Mutations in a nanobody designed against an alphaproteobacterial acylphosphatase

The target is an acylphosphatase from Alphaproteobacteria, a small enzyme of a family that hydrolyses acyl phosphates. The binding site covers an aspartate-rich helix and the neighbouring strands and loops.

Target sequence: MTADPLTVHVLIEGRVQGVGYRAWCAGEAEDRALAGWVRNLSSGGVEAVFSGPSDTVVDMLDVLWHGPSLARVNLVKDLEPVEPCSGAFEVRDTA

Starting binder, a 117-residue nanobody (VHH): QVQLQESGGGLVQPGGSLRLSCAASGSIDSFSFVGWYRQAPGKQRELVAAIFRGGLKVYADSVKGRFTISRDNAKNTVYLQMNSLKPEDTAVYYCTAFNSEEGKRYWGQGTQVTVSS

Backbone model:
């Protein structure tokens, strides 16, 4: 079953910096062949975009709550829509 | 075993509105997400909207701005408010729920929505 493409833009809040969250997030996204990116924010959260088949993106959004063992996610919330991404998933510089 | 029961489908004119309901036999708090998919004749089942624990909502591009997903945890019910309906929204609409601890997705039986003049 091939799902229609979906792009989501999210903010992840909690103890999510300095705990390996970006590397973990990128690994999970790569395992699912998702496009997009993840980065830390100077304000303390993690910002991410995921593009790919809708079922895969929905599964990824569920997984974000788990994080690596040292992370503690308090909230995953939507941000303003963005254009779809393509290509390999990226870790971007802190914004 | 969780059961999902949809209601609220029907025949409506273009530009009209419908509200779909999905009643769950168990607490919807236990699900990672609940939501709606649809399938038109000859097409693949596609995501319409989902609502996650914590309140994150996602929508297919084709329905953004027209459809709103919500939930009432006290009633174990998920709603889809469908406004500004178009003929291309014609489909069977399925309620779904996912329990990540079990790794299991549940589906309702579906409710027909037909948008036609």
């Amino acid at each position: 079953m091939t799902a229609d493409p979906l792009t989501v833009h999210v903010l992840i809040e909690g103890r999510v910096q300095g705990v390996g969250y970006r590397a973990w997030c990128a690994g999970e996204a790569e395992d699912r062949a998702l496009a997009g990116w993840v980065r830390n924010l100077s304000s303390g959260g993690v910002e991410a975009v995921f593009s790919g088949p809708s079922d895969t993106v929905v599964d990824m959004l569920d997984v974000l709550w788990h994080g690596p063992s040292l992370a503690r996610v308090n909230l995953v919330k939507d941000l303003e829509p963005v254009e779809p991404c393509s290509g390999a998933f990226e870790v971007r510089d802190t914004a | 075993q969780v059961q999902l029961q949809e209601s609220g489908g029907g025949l409506v004119q273009p530009g009209g509105s419908l509200r779909l309901s999905c009643a769950a036999s168990g607490s919807i708090d236990s699900f990672s997400f609940v939501g709606w998919y649809r399938q038109a004749p000859g097409k693949q089942r596609e995501l319409v909207a989902a609502i996650f624990r914590g309140g994150l909502k996602v929508y297919a591009d084709s329905v953004k701005g027209r459809f709103t997903i919500s939930r009432d945890n006290a009633k174990n019910t998920v709603y889809l408010q469908m406004n500004s309906l178009k003929p291309e929204d014609t489909a069977v609409y399925y309620c779904t729920a996912f329990n990540s601890e079990e790794g299991k997705r549940y589906w309702g039986q579906g409710t027909q929505v037909t948008v036609s003049s």

All structures here are computed, and every binding outcome is drawn from them rather than from measurement. Residues are numbered sequentially along each chain, not by an antibody scheme. Each variant is made from, and compared with, the best design so far, called the baseline.

The first variant carries F33D in CDR1, replacing a phenylalanine that rests against target Val58. Predicted affinity increases, and this becomes the baseline. Asp33 lies against target Asp62 despite their like charges, while binder Arg105 gains a salt bridge to Asp62 and binder Leu56 loses contact with target Lys77. The salt bridge may outweigh the repulsion, which would make the benefit indirect.

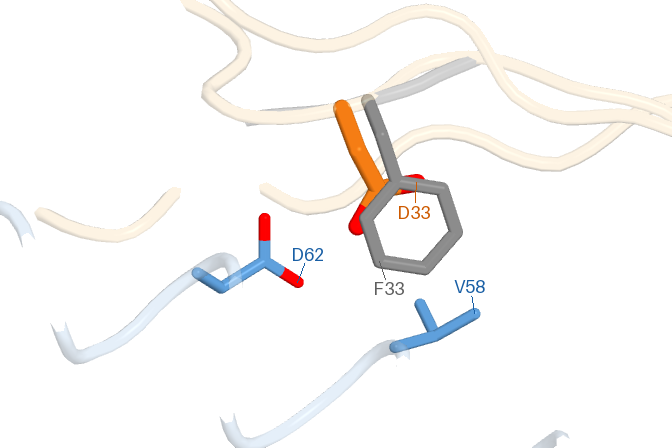
F33D beside target Val58 and Asp62, with the old side chain in gray, the new one in orange and target residues in blue. In every panel, a dashed line is a polar contact in that particular model; the text goes by what most predictions agree on, which may be fewer bonds.

The next variant pairs V34S in CDR1 with S100R in CDR3. Val34 has no stable target contact, and Ser100 only grazes target His66. The pair is predicted to bind worse and is dropped. Ser34 makes no stable contact either. Arg100 forms a salt bridge with target Asp59 and touches Asp62 and Val63, but also approaches the target's positive Arg32. Binder Leu56 regains target Lys77, while binder Leu47 loses target Val58. Repulsion and altered packing may offset the new salt bridge.

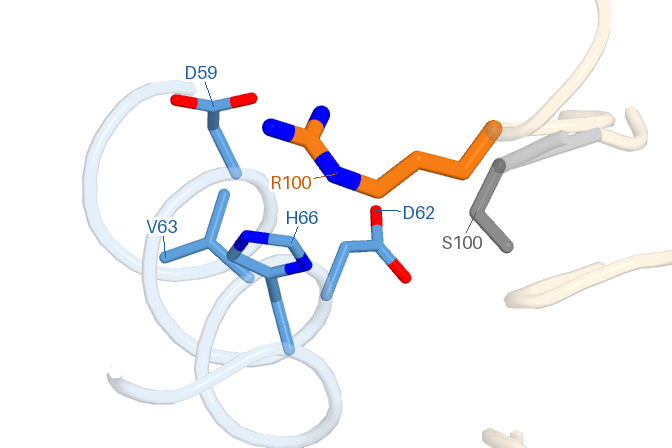
S100R with target Asp59, Asp62, Val63 and His66.

S100R is then combined with G54K, at a CDR2 glycine that lightly brushes target Trp65 and Leu75. Predicted affinity decreases sharply, so the baseline stands. The binder has no reliable placement on the target, leaving no contacts from which to assign the loss to either mutation.

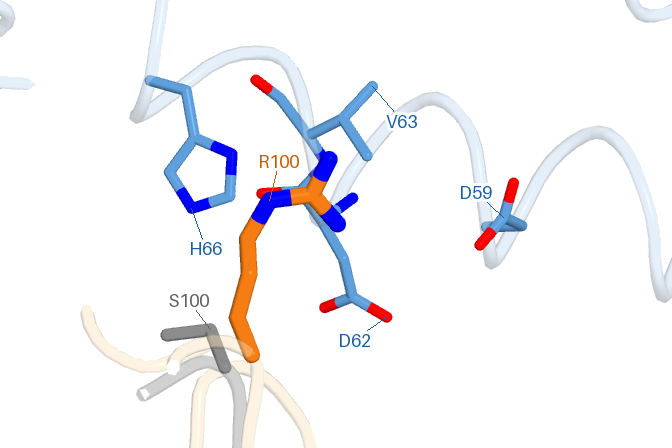
S100R with target Asp59, Asp62, Val63 and His66, the variant superimposed on the earlier design's pose.

Another variant makes S100R alone, again replacing the serine near target His66. It is predicted to bind much more weakly and is not kept. Arg100 sits close to target Arg32 and forms no salt bridge, suggesting that here it meets repulsion without compensation.

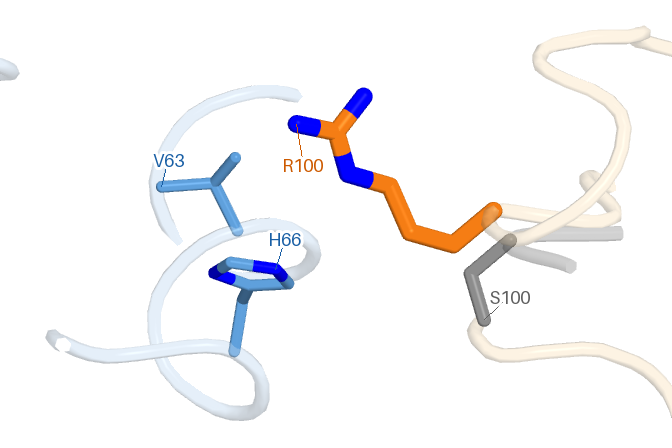
S100R with target Val63 and His66.

R105Q, in CDR3, replaces the arginine that pairs with target Asp62. The result is a large decrease in predicted affinity, and Arg105 stays. No dependable pose emerges. Neutral glutamine cannot form the salt bridge, which may contribute to the loss.

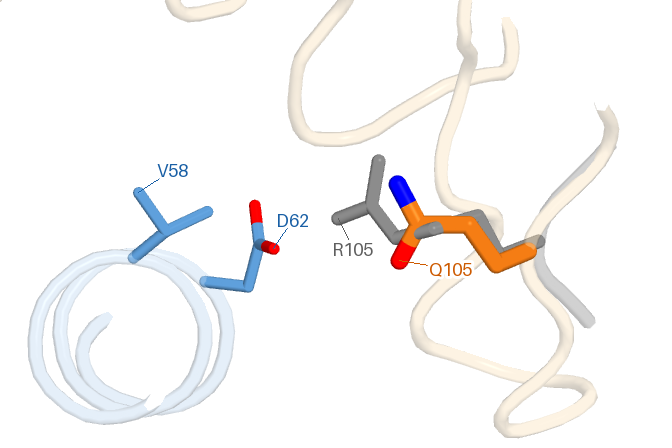
R105Q with target Val58 and Asp62, the variant superimposed on the earlier design's pose.

F52T in CDR2 is next combined with S100R. Phe52 lies across target Val58, Leu61 and Asp62, whereas Ser100 scarcely reaches target His66. This variant is predicted to bind more tightly, and both mutations join F33D in the baseline. The pose shifts, with Thr52 touching only target Leu61. Arg100, though still near target Arg32, forms salt bridges with target Asp59 and Asp62, hydrogen-bonds to the Asp59 backbone and rests against Asp62 and Val63. Binder Asp33 leaves target Asp62 for Val58, binder Ser32 trades its hydrogen bond to Asp62 for simple contact, and binder Tyr37 reaches target Thr2. Since S100R alone is unfavourable, the smaller threonine probably permits a pose in which arginine reaches both carboxylates, although F52T is not tested alone.

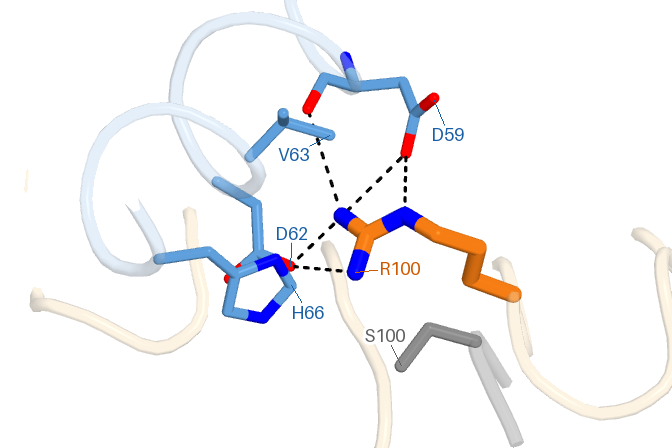
S100R with target Asp59, Asp62, Val63 and His66, the old binder superimposed on the new pose.

V58S changes the binder's own Val58, a CDR2 residue in contact with target Leu6. The variant is predicted to bind far worse and is set aside. Its placement is uncertain, but a small polar serine is plausibly a poor substitute for valine against a leucine.

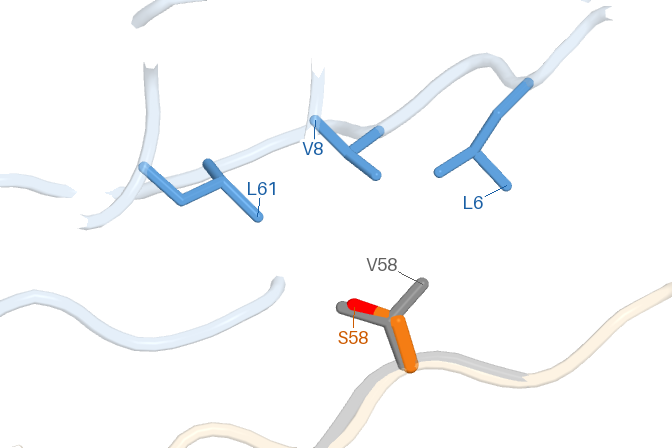
V58S with target Leu6, Val8 and Leu61, the variant superimposed on the earlier design's pose.

R53E and R105L replace two arginines together. Arg53 in CDR2 lies against target Asp62 and forms a salt bridge with it, while Arg105 now only skims target Asp55. Predicted affinity decreases greatly, and both arginines are retained. No clear pose results. Removing two positive charges and adding a negative one probably suits this acidic helix poorly, though the two effects cannot be separated.

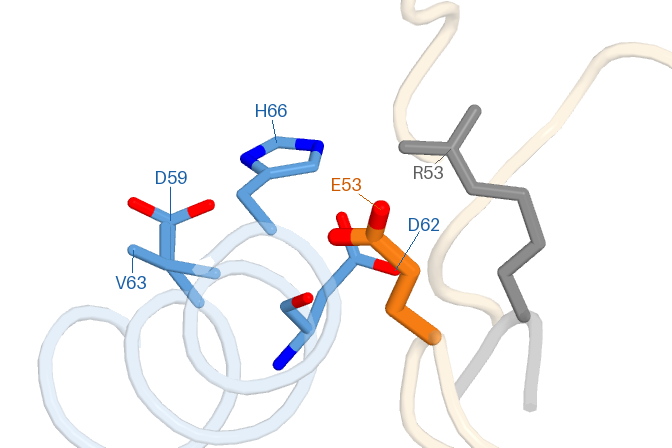
R53E with target Asp59, Asp62, Val63 and His66, the variant superimposed on the earlier design's pose.

L56F enlarges a CDR2 leucine that touches target Leu61, Lys77 and Asp78. It is predicted to bind more weakly, so leucine stays. Phe56 keeps those partners and adds target Val10 and Val76, while binder Thr52 gains packing against target Asp62 and binder Arg53 loses it. The contacts do not clearly explain the decrease, although the rigid ring may disturb the loop's fit.

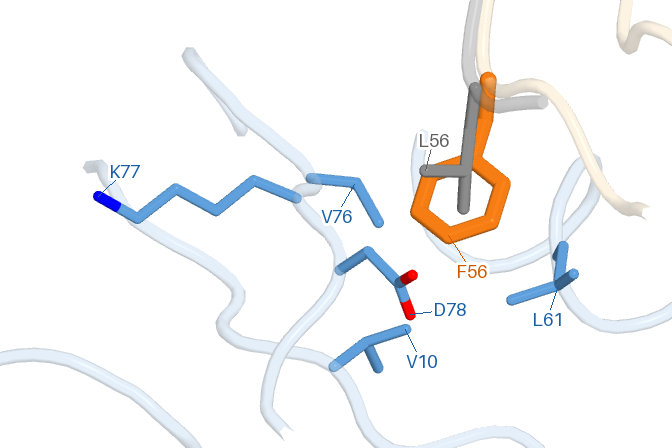
L56F with target Val10, Leu61, Val76, Lys77 and Asp78.

S32N and R100N alter the CDR1 serine that touches target Asp62 and the arginine that bridges target Asp59 and Asp62. The pair is predicted to bind much worse and is discarded. The binder cannot be placed with confidence. Asparagine lacks arginine's reach and charge, a likely cause, but extra bulk at position 32 could also matter.

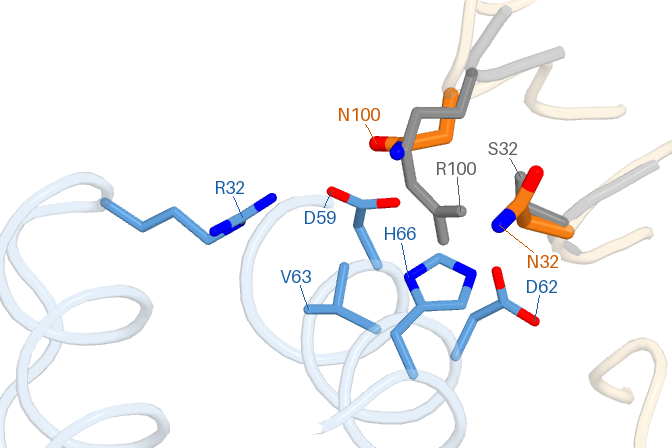
R100N and S32N with target Arg32, Asp59, Asp62, Val63 and His66, the variant superimposed on the earlier design's pose.

Within CDR3, F98Y adds a hydroxyl to the ring resting on target Asp59, while R100A truncates the same bridging arginine. Predicted affinity decreases steeply, leaving the baseline unchanged. Again the pose is unresolved. Losing the Arg100 salt bridges would explain this and the preceding result, though neither variant isolates that loss.

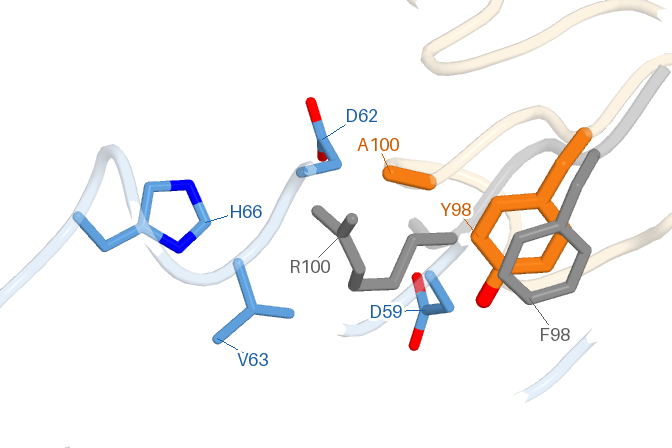
R100A and F98Y with target Asp59, Asp62, Val63 and His66, the variant superimposed on the earlier design's pose.

In CDR1, S32V and D33E change neighbours that touch target Asp62 and Val58, respectively. This variant is predicted to bind far more weakly, and neither mutation is adopted. There is no trustworthy pose to inspect. Branched valine may crowd the helix, or the longer glutamate may carry its charge closer to the target's aspartates.

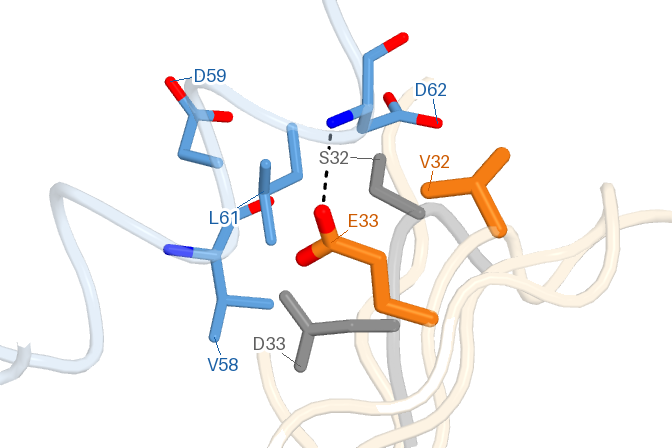
D33E and S32V with target Val58, Asp59, Leu61 and Asp62.

A50F puts an aromatic ring where a CDR2 alanine meets target Val58. A large decrease in predicted affinity follows, and Ala50 remains. The binder finds no well-defined position, plausibly because a space that fits a methyl group cannot take a phenyl ring.

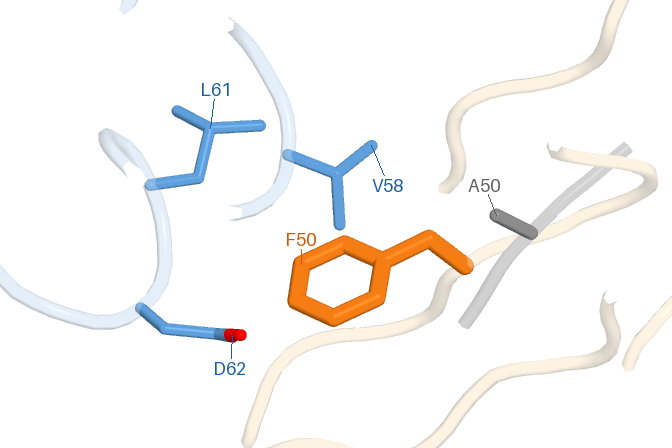
A50F with target Val58, Leu61 and Asp62.

R105Q is now made in the current baseline, where Arg105 has only marginal contact with target Asp55. It is predicted to bind far worse and is not carried forward. The binder adopts a different pose, with Gln105 against target Ser69. A lost salt bridge cannot explain this case. Arg105 may instead help through longer-range attraction to the acidic site or by shaping CDR3, either of which would fit every substitution tried here.

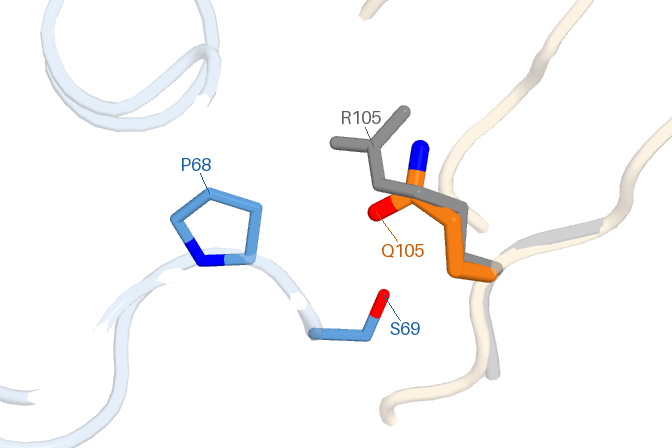
R105Q with target Pro68 and Ser69, the old binder superimposed on the new pose.

L56Q and F98W replace the leucine on target Leu61, Lys77 and Asp78 and the phenylalanine on target Asp59. Predicted affinity decreases markedly, and the baseline holds. No reliable pose is obtained. Glutamine may be too polar for the patch around Leu61, or tryptophan too large beside the helix.

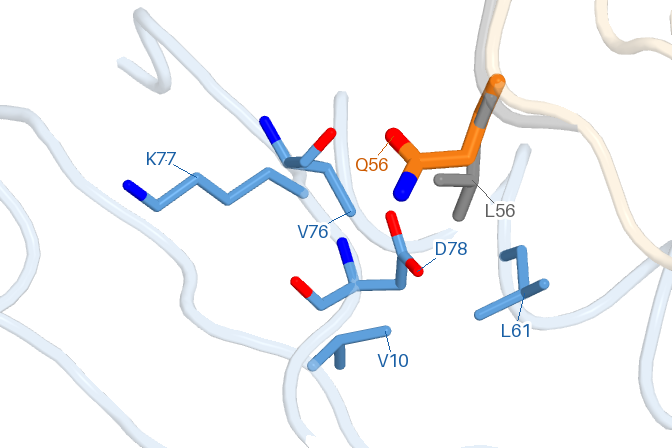
L56Q with target Val10, Leu61, Val76, Lys77 and Asp78, the variant superimposed on the earlier design's pose.

G54K is then paired with K104L. Gly54 just brushes target Trp65, and Lys104 in CDR3 has no persistent target contact. The variant is predicted to bind better and becomes the baseline. Lys54 lies against Trp65, Leu104 makes no lasting contact, and binder Arg100 loses its hydrogen bond to the target Asp59 backbone but keeps its salt bridges. Lysine's long chain and positive tip can suit an indole ring, but K104L may contribute indirectly, and the earlier pairing of G54K with S100R shows that this lysine does not guarantee a gain.

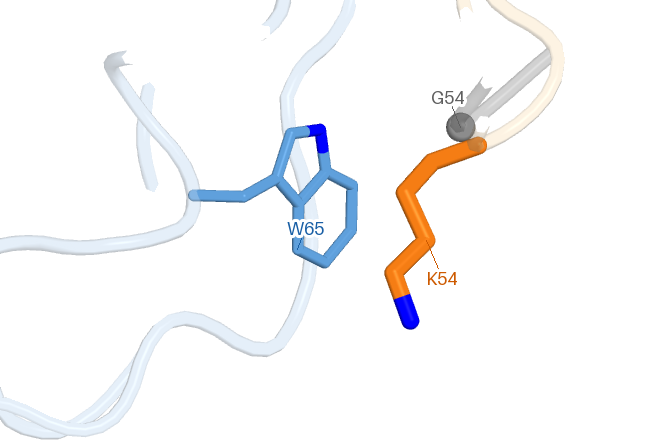
G54K with target Trp65.

This design is the best overall, carrying F33D, F52T, G54K, S100R and K104L. It is predicted to bind far more tightly than the starting nanobody, and its interface is modelled with confidence.

Final sequence: QVQLQESGGGLVQPGGSLRLSCAASGSIDSFSDVGWYRQAPGKQRELVAAITRKGLKVYADSVKGRFTISRDNAKNTVYLQMNSLKPEDTAVYYCTAFNREEGLRYWGQGTQVTVSS

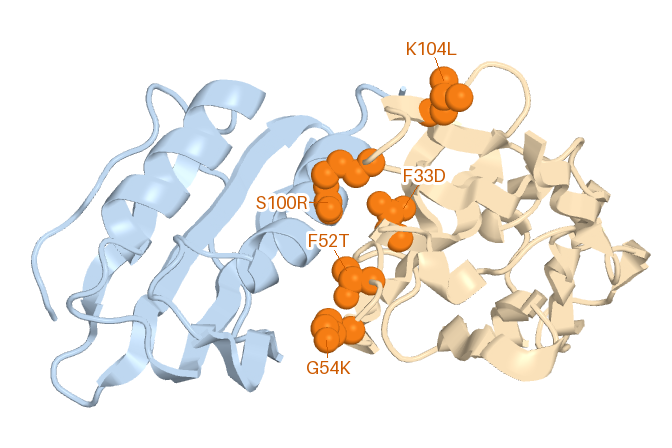
The final complex, with the target in pale blue, the binder in pale orange and side chains that differ from the start as orange spheres.

For this target, the predictions favour positive side chains facing the acidic helix: binder Arg100 bridging target Asp59 and Asp62, binder Arg53 on Asp62, and binder Arg105 retained despite little direct contact. Arg100 is favoured only alongside the smaller Thr52, so charge apparently needs a pose that lets it pair. Around these charges, they favour modestly sized hydrophobic residues, with binder Ala50 on target Val58, binder Leu56 on target Leu61 and binder Val58 on target Leu6. Asp33 is preferred to phenylalanine in the binder, and paired mutations give more tentative support to a small Ser32, to Phe98 and to Lys54 against target Trp65. Framework Tyr37, Glu46 and Leu47 also line the interface but are not varied. The predictions argue against removing the binder's interface arginines, adding aromatic bulk at its positions 50 or 56, or making its position 58 small and polar, and less certainly against enlarging positions 32 and 33 or making position 56 polar.